# Tuning a nanobody against a Flavobacterium DUF1573 protein

The target sequence, from a DUF1573 domain-containing protein of a Flavobacterium species: MDKIQNFGTIKVGDTIKKTFFVKNLSENTLKIKNLKTSCGCTVAKIKDSLIEKGAGTSIIAQYIAEPDDVGLIEKSIIIEANTDPTFTVLYLKGKVTK

The starting nanobody, 119 residues long: QVQLAETGGGLVQPGGARTLSCAASESLSNLYYAGWYRQAPGKPRELVAEIFSDGTTDYGDSLKGRFTISRDNAANTVNLQMNNLAPEDTALYYCNANFKLSGELAGYWGQGTQVTVSS

Predicted structure:
């Protein structure tokens, strides 16, 4: 799974949407306990909270650039699950201009 | 898009109590996870209390016993009862919640409510 998605250069007020693909390669059902983002300007969604052995899903992250975000930007999505390690971090990276 | 609104903050004297409420625009019948977090100036955002879909709860270090998370389905709020407040509890308190609709899990933050404990 690619844990980093680059969104290039966008302006304040622009919205970007990126998709991270996840596959359960373990012998157990993958259970998502929660999703949280580094800020309210980012919303993360996952299609299913339970992913069977061998199945995949996607995580869609949407970010709206705010005035305070001008410059180089890194936003994160934190996934808590029944995994080891328990937390997985995904990143949106890019640049915001006025 | 689900909106979360925190209320109940303000100025509190040491030893005091306060209840924070997180009102959701989505029915709590669809709530999958909720957590209260806080951030003091110059510090990272930290977990205060959380409640999972199976009803189990967890608390930040040394906060269990003073702080209690609960859900009020009738009021459609997730509440944080805070007791015996001290100046180190001064922070911006945020609500985080995940809702499950049609199998899709989505997470949201509120804008935060300030709690200030004066010395």

The site centers on the target's strand residues Lys33 to Thr37 and Val43 to Ile46, with neighboring loops and Glu80. The nanobody meets it with all three CDR loops and some framework residues. Numbering is sequential along each chain, rather than by an antibody scheme.

Every structure and binding outcome here is computed, not measured. Each variant is built on and compared with the incumbent, the best design so far.

## N98R

The N98R variant is predicted to bind far less tightly than the incumbent, the starting design. In CDR3, Asn98 rests against the target's Asn34 and Leu35 and hydrogen-bonds to the Leu35 backbone. Arginine yields no reliable pose, perhaps because it is too long for this close approach.

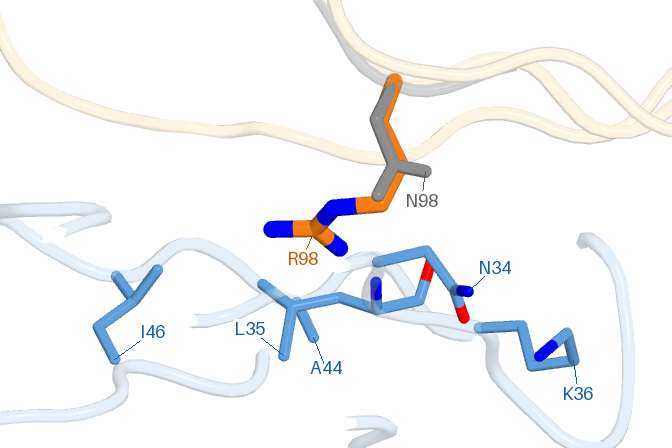
N98R is overlaid on the earlier pose near target Asn34, Leu35 and Lys36, with the old side chain gray, the new one orange and target residues blue. The close-ups each come from a single predicted structure, whose polar contacts are dashed; some don't hold up in repeat predictions, and the text doesn't count them.

## Y32T

Y32T is a large predicted loss for binding. Tyr32 of CDR1 lies against the target's Lys33 and Ser49 and hydrogen-bonds to the backbone of Ile32. With threonine, the complex has no dependable placement. It keeps a hydroxyl, but probably lacks the ring's reach and surface.

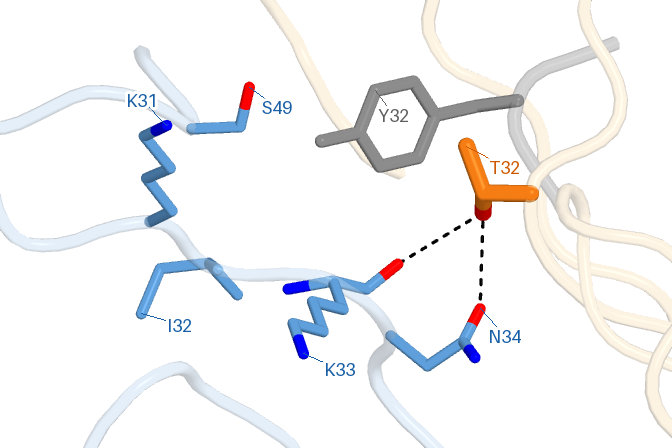
Y32T is shown near target Ile32, Lys33 and Ser49.

## L105D

L105D is expected to be highly detrimental to binding. Leu105 in CDR3 nestles against the target's Ile32 and Ile46, and pairs backbone to backbone with Ile46. No convincing pose emerges for aspartate, whose charge would be costly to bury against hydrocarbon side chains.

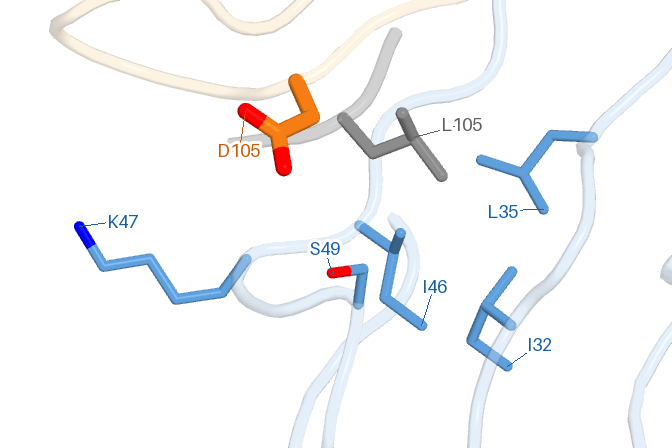
L105D is overlaid on the earlier pose near target Ile32 and Ile46.

## F52E

The F52E variant forms a tighter predicted complex than the incumbent. Phe52 in CDR2 touches the target's Lys33 and Glu80. Glutamate keeps the Lys33 contact and adds a salt bridge to it, as does the nanobody's nearby Glu50. Elsewhere, framework Trp109 picks up target Lys36, while Asn98 stops packing against Leu35.

Pairing the lysine's positive charge is the likely benefit. F52E is carried forward.

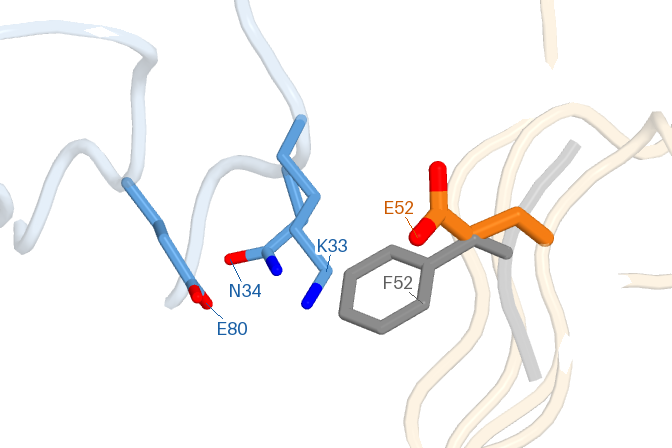
F52E is shown near target Lys33, Asn34 and Glu80.

## N96F

N96F is a predicted gain for binding. Asn96, at the base of CDR3, touches only the target's Lys36. Phenylalanine reaches Leu35 as well, although Trp109 gives up its Lys36 contact. The ring plausibly covers more nonpolar surface, including the lysine's hydrocarbon stem. The incumbent becomes F52E/N96F.

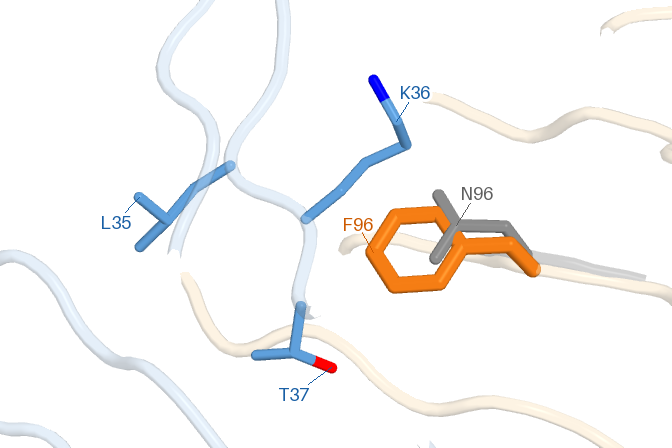
N96F is shown near target Leu35, Lys36 and Thr37.

## G107K

G107K is likely to be strongly detrimental to binding, according to the prediction. Gly107 in CDR3 makes a backbone hydrogen bond with the target's Ala44, and the lysine variant cannot be placed with confidence. Where backbones come this close, a long side chain may have nowhere to go.

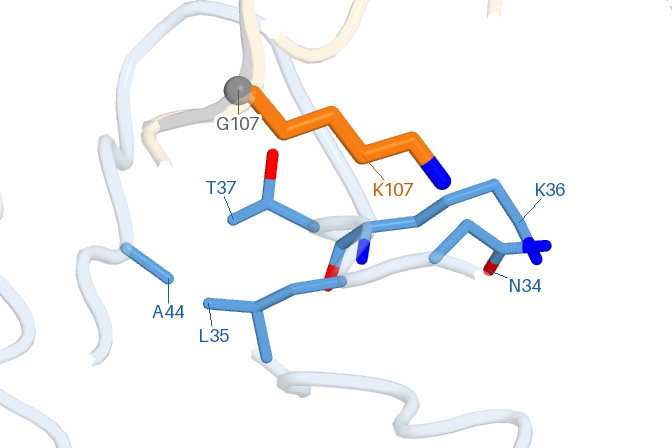
G107K is overlaid on the earlier pose near target Leu35, Lys36 and Ala44.

## F96V

The modelled complex with F96V is much weaker than the incumbent's. Valine still touches the target's Lys36 but no longer reaches Leu35. Hydrophobicity alone seems insufficient without the ring's reach. The original asparagine also misses Leu35, however, so this contact may not explain the whole drop.

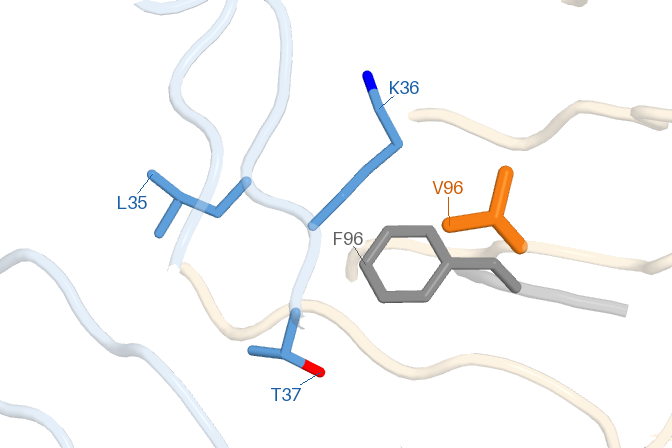
F96V is shown near target Leu35, Lys36 and Thr37.

## G107T

G107T is a major loss for predicted binding. No trustworthy pose remains in which to find glycine's backbone bond with target Ala44. Threonine is uncharged and much shorter than lysine, suggesting that even modest bulk is a problem.

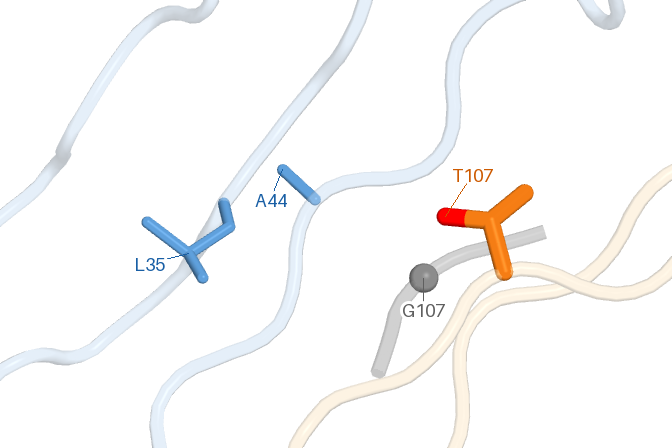
G107T is shown near target Leu35 and Ala44.

## Y33H

Y33H is expected to be detrimental to binding. Tyr33 in CDR1 leans on the target's Asn34, and so does histidine. The nanobody even gains contacts, with Glu104 bonding backbone to backbone with target Lys47 and Trp109 touching Lys36. The contacts do not explain the decline, though the smaller ring may cover Asn34 less well.

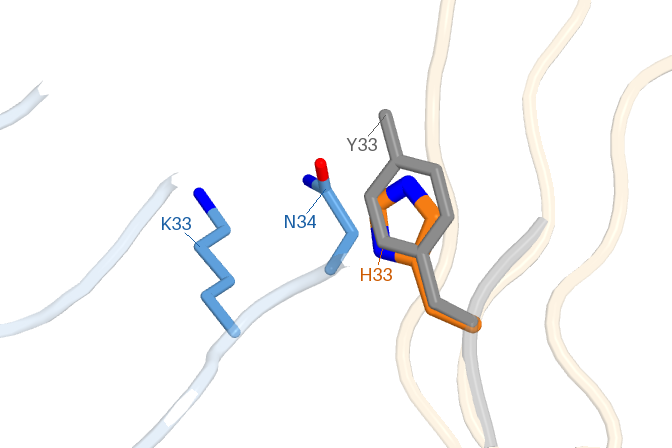
Y33H is shown near target Lys33 and Asn34.

## G103A

The G103A variant is predicted to bind less tightly than the incumbent. Glycine and alanine at this CDR3 position both merely graze the target's Ile46, Lys47 and Asp48, so contacts offer no explanation. The loop may favor a backbone shape that glycine adopts more easily.

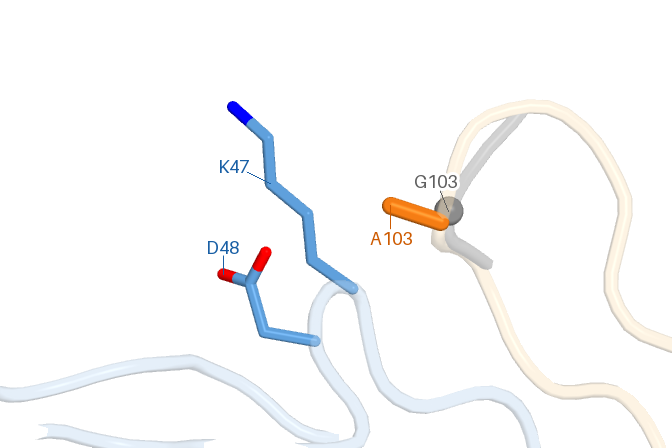
G103A is shown near target Lys47 and Asp48.

## K100S

K100S is about binding-neutral in the prediction. Lys100 in CDR3 hydrogen-bonds to the target's Ser49, whereas serine makes no lasting contact. That bond apparently adds little, as is common when water can take a partner's place. The incumbent keeps its lysine.

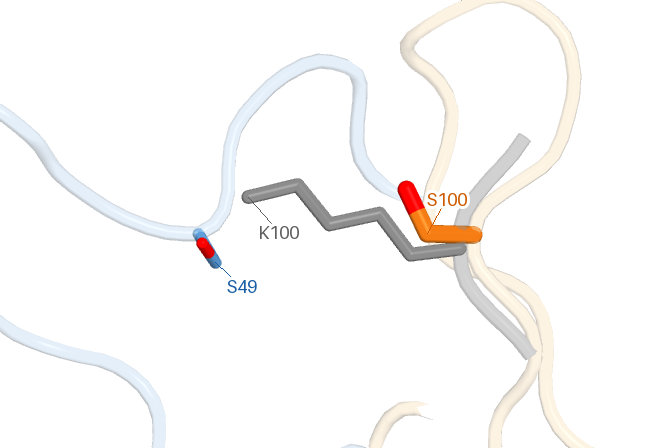
K100S is shown near target Ser49.

## Y32W

Y32W is expected to be roughly neutral for binding. Like tyrosine, tryptophan touches target Ser49 and hydrogen-bonds to the Ile32 backbone. It shifts its packing from Lys33 to Lys31 and bonds to the Lys33 backbone, while the nanobody's Glu104 pairs with the target's Lys47 backbone.

Set beside threonine, this suggests that either large aromatic with a hydrogen-bond donor will serve. Tyr32 stays.

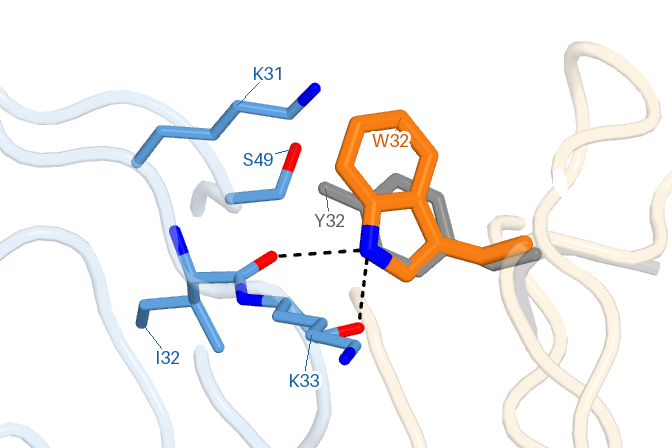
Y32W is shown near target Lys31, Ile32, Lys33 and Ser49.

## N98L

The N98L complex is predicted to be far weaker than the incumbent's. Asn98 touches target Asn34 and bonds to the Leu35 backbone, but leucine gives no reliable pose. It is close to asparagine in size and has no polar side-chain atoms. Together with arginine, it points to a need for both compactness and hydrogen bonding.

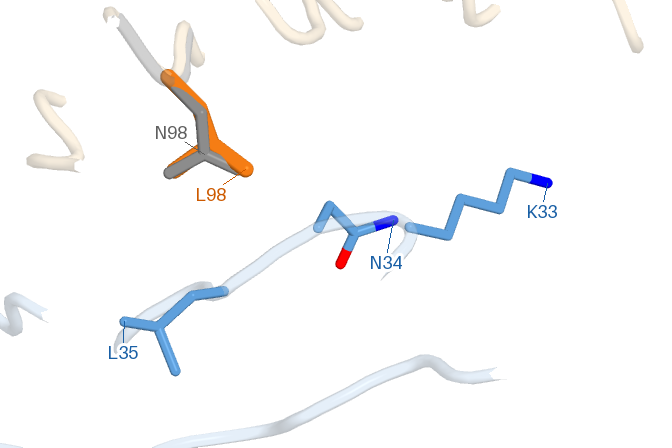
N98L is overlaid on the earlier pose near target Lys33, Asn34 and Leu35.

## Y33D

Y33D is a large computed loss for binding. Aspartate trades tyrosine's packing against target Asn34 for a hydrogen bond. Framework Tyr37 gains a hydrogen bond to target Lys36, and Trp109 touches Lys36 and Cys39, but Glu50 loses its salt bridge to Lys33. Besides removing the ring, another negative charge near the nanobody's Glu50 and Glu52 may unsettle this patch.

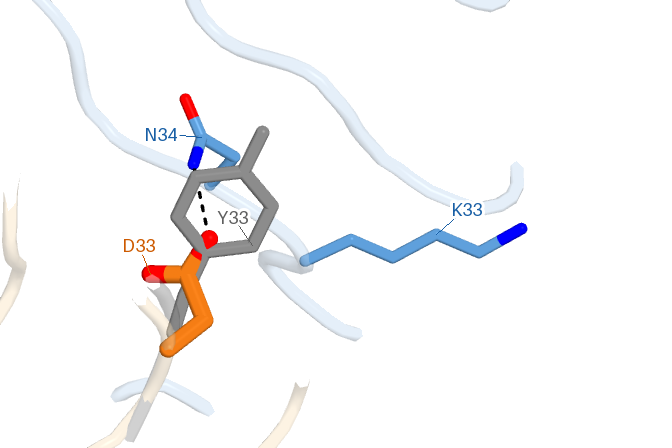
Y33D is shown near target Lys33 and Asn34.

## G107F

G107F is predicted to be severely detrimental to binding. Phenylalanine leaves the pose uncertain, where glycine pairs with the backbone of target Ala44. A nonpolar side chain is no remedy, which again suggests crowding.

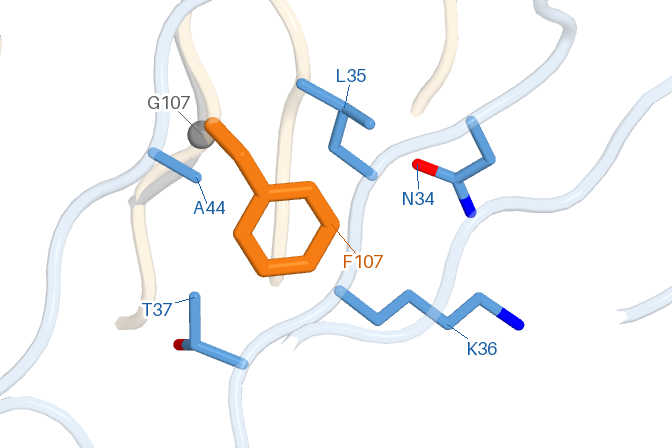
G107F is shown near target Leu35, Lys36 and Ala44.

## G107H

The G107H variant has a much weaker modelled complex than the incumbent. A smaller, polar ring in place of the glycine opposite target Ala44 also produces no credible pose. Such different replacements faring alike implies a need for glycine's small size or backbone freedom.

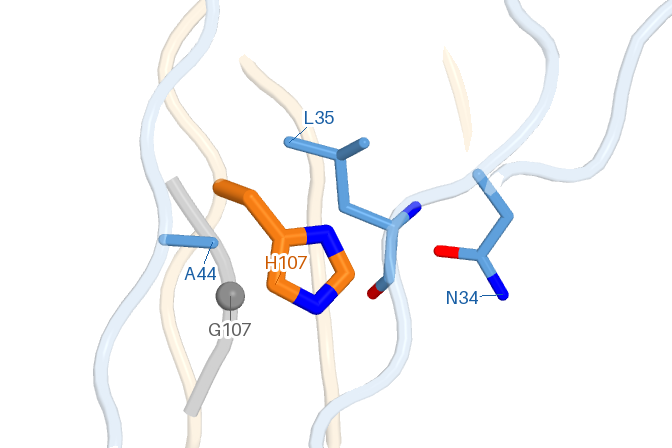
G107H is shown near target Asn34, Leu35 and Ala44.

## L105N

L105N is a steep loss for predicted binding. Asparagine replaces leucine's nonpolar surface against target Ile32 and Ile46, and no dependable pose results. Since it is neutral, aspartate's charge is probably not the whole story: this patch seems to need a hydrophobic partner.

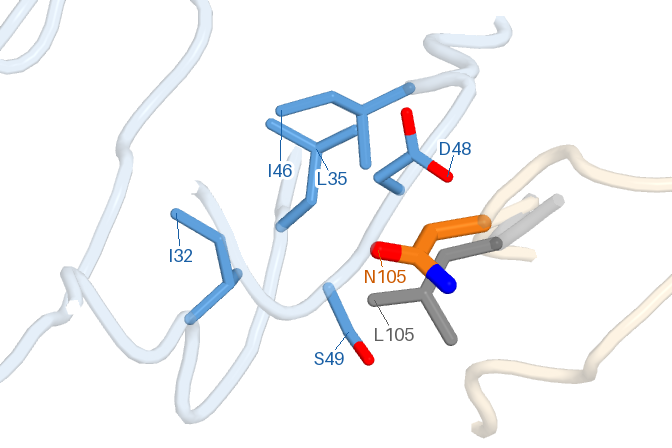
L105N is overlaid on the earlier pose near target Ile32, Leu35 and Ile46.

## Y33G

Y33G is expected to be detrimental to binding. Glycine has no stable contact with the target, so tyrosine's packing against Asn34 disappears. The nanobody's Asn98 also loses Asn34 and Glu50 loses its Lys33 salt bridge, while Trp109 gains Lys36 and Cys39.

The tyrosine may help organize its neighbors. Glycine costs less than aspartate, consistent with an extra penalty for the charge.

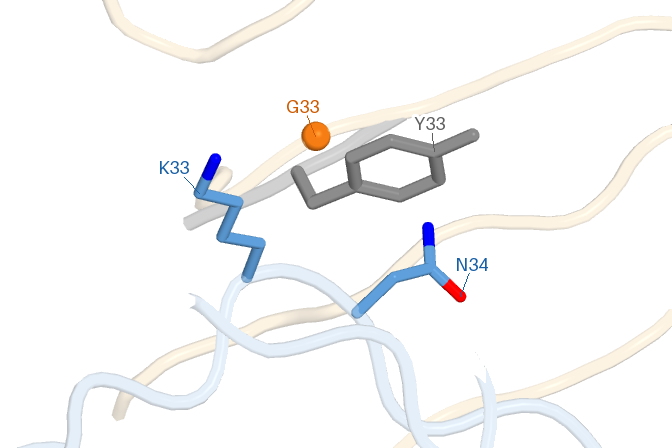
Y33G is shown near target Lys33 and Asn34.

## The resulting design

The best design overall is F52E/N96F: QVQLAETGGGLVQPGGARTLSCAASESLSNLYYAGWYRQAPGKPRELVAEIESDGTTDYGDSLKGRFTISRDNAANTVNLQMNNLAPEDTALYYCFANFKLSGELAGYWGQGTQVTVSS

It is predicted to bind far better than the starting nanobody, with a confidently modelled interface. In this complex Glu50 holds the salt bridge to target Lys33, while Glu52 simply rests against that lysine.

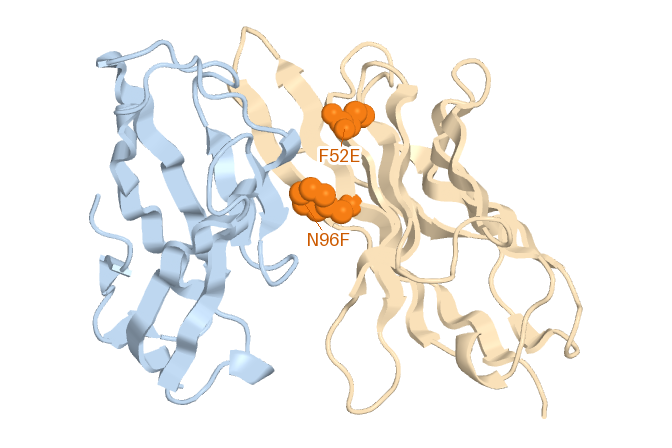
The whole final complex shows the target in pale blue and the nanobody in pale orange, with the F52E/N96F side chains as orange spheres.

## What this target wants

The predictions favor a CDR3 that pairs closely with the target's backbone. That means glycine at nanobody position 107 opposite Ala44, hydrophobic leucine at 105 against Ile32 and Ile46, and compact, polar asparagine at 98 bonding to Leu35. They also favor keeping glycine at 103.

Around that core, they favor aromatic rings: phenylalanine at 96 over the target's Leu35 and Lys36, tyrosine or tryptophan at 32 beside Ile32, and tyrosine at 33 on Asn34. Glutamate at 52, alongside Glu50, suits the target's Lys33, whereas Lys100 appears dispensable. Framework Tyr37 and Trp109 also contact the target, but are untested.

The changes to avoid, on these predictions, are added bulk at 107, polar residues at 105, long or nonpolar replacements at 98, small side chains at 32 or 96, and giving up the tyrosine at 33, especially for aspartate.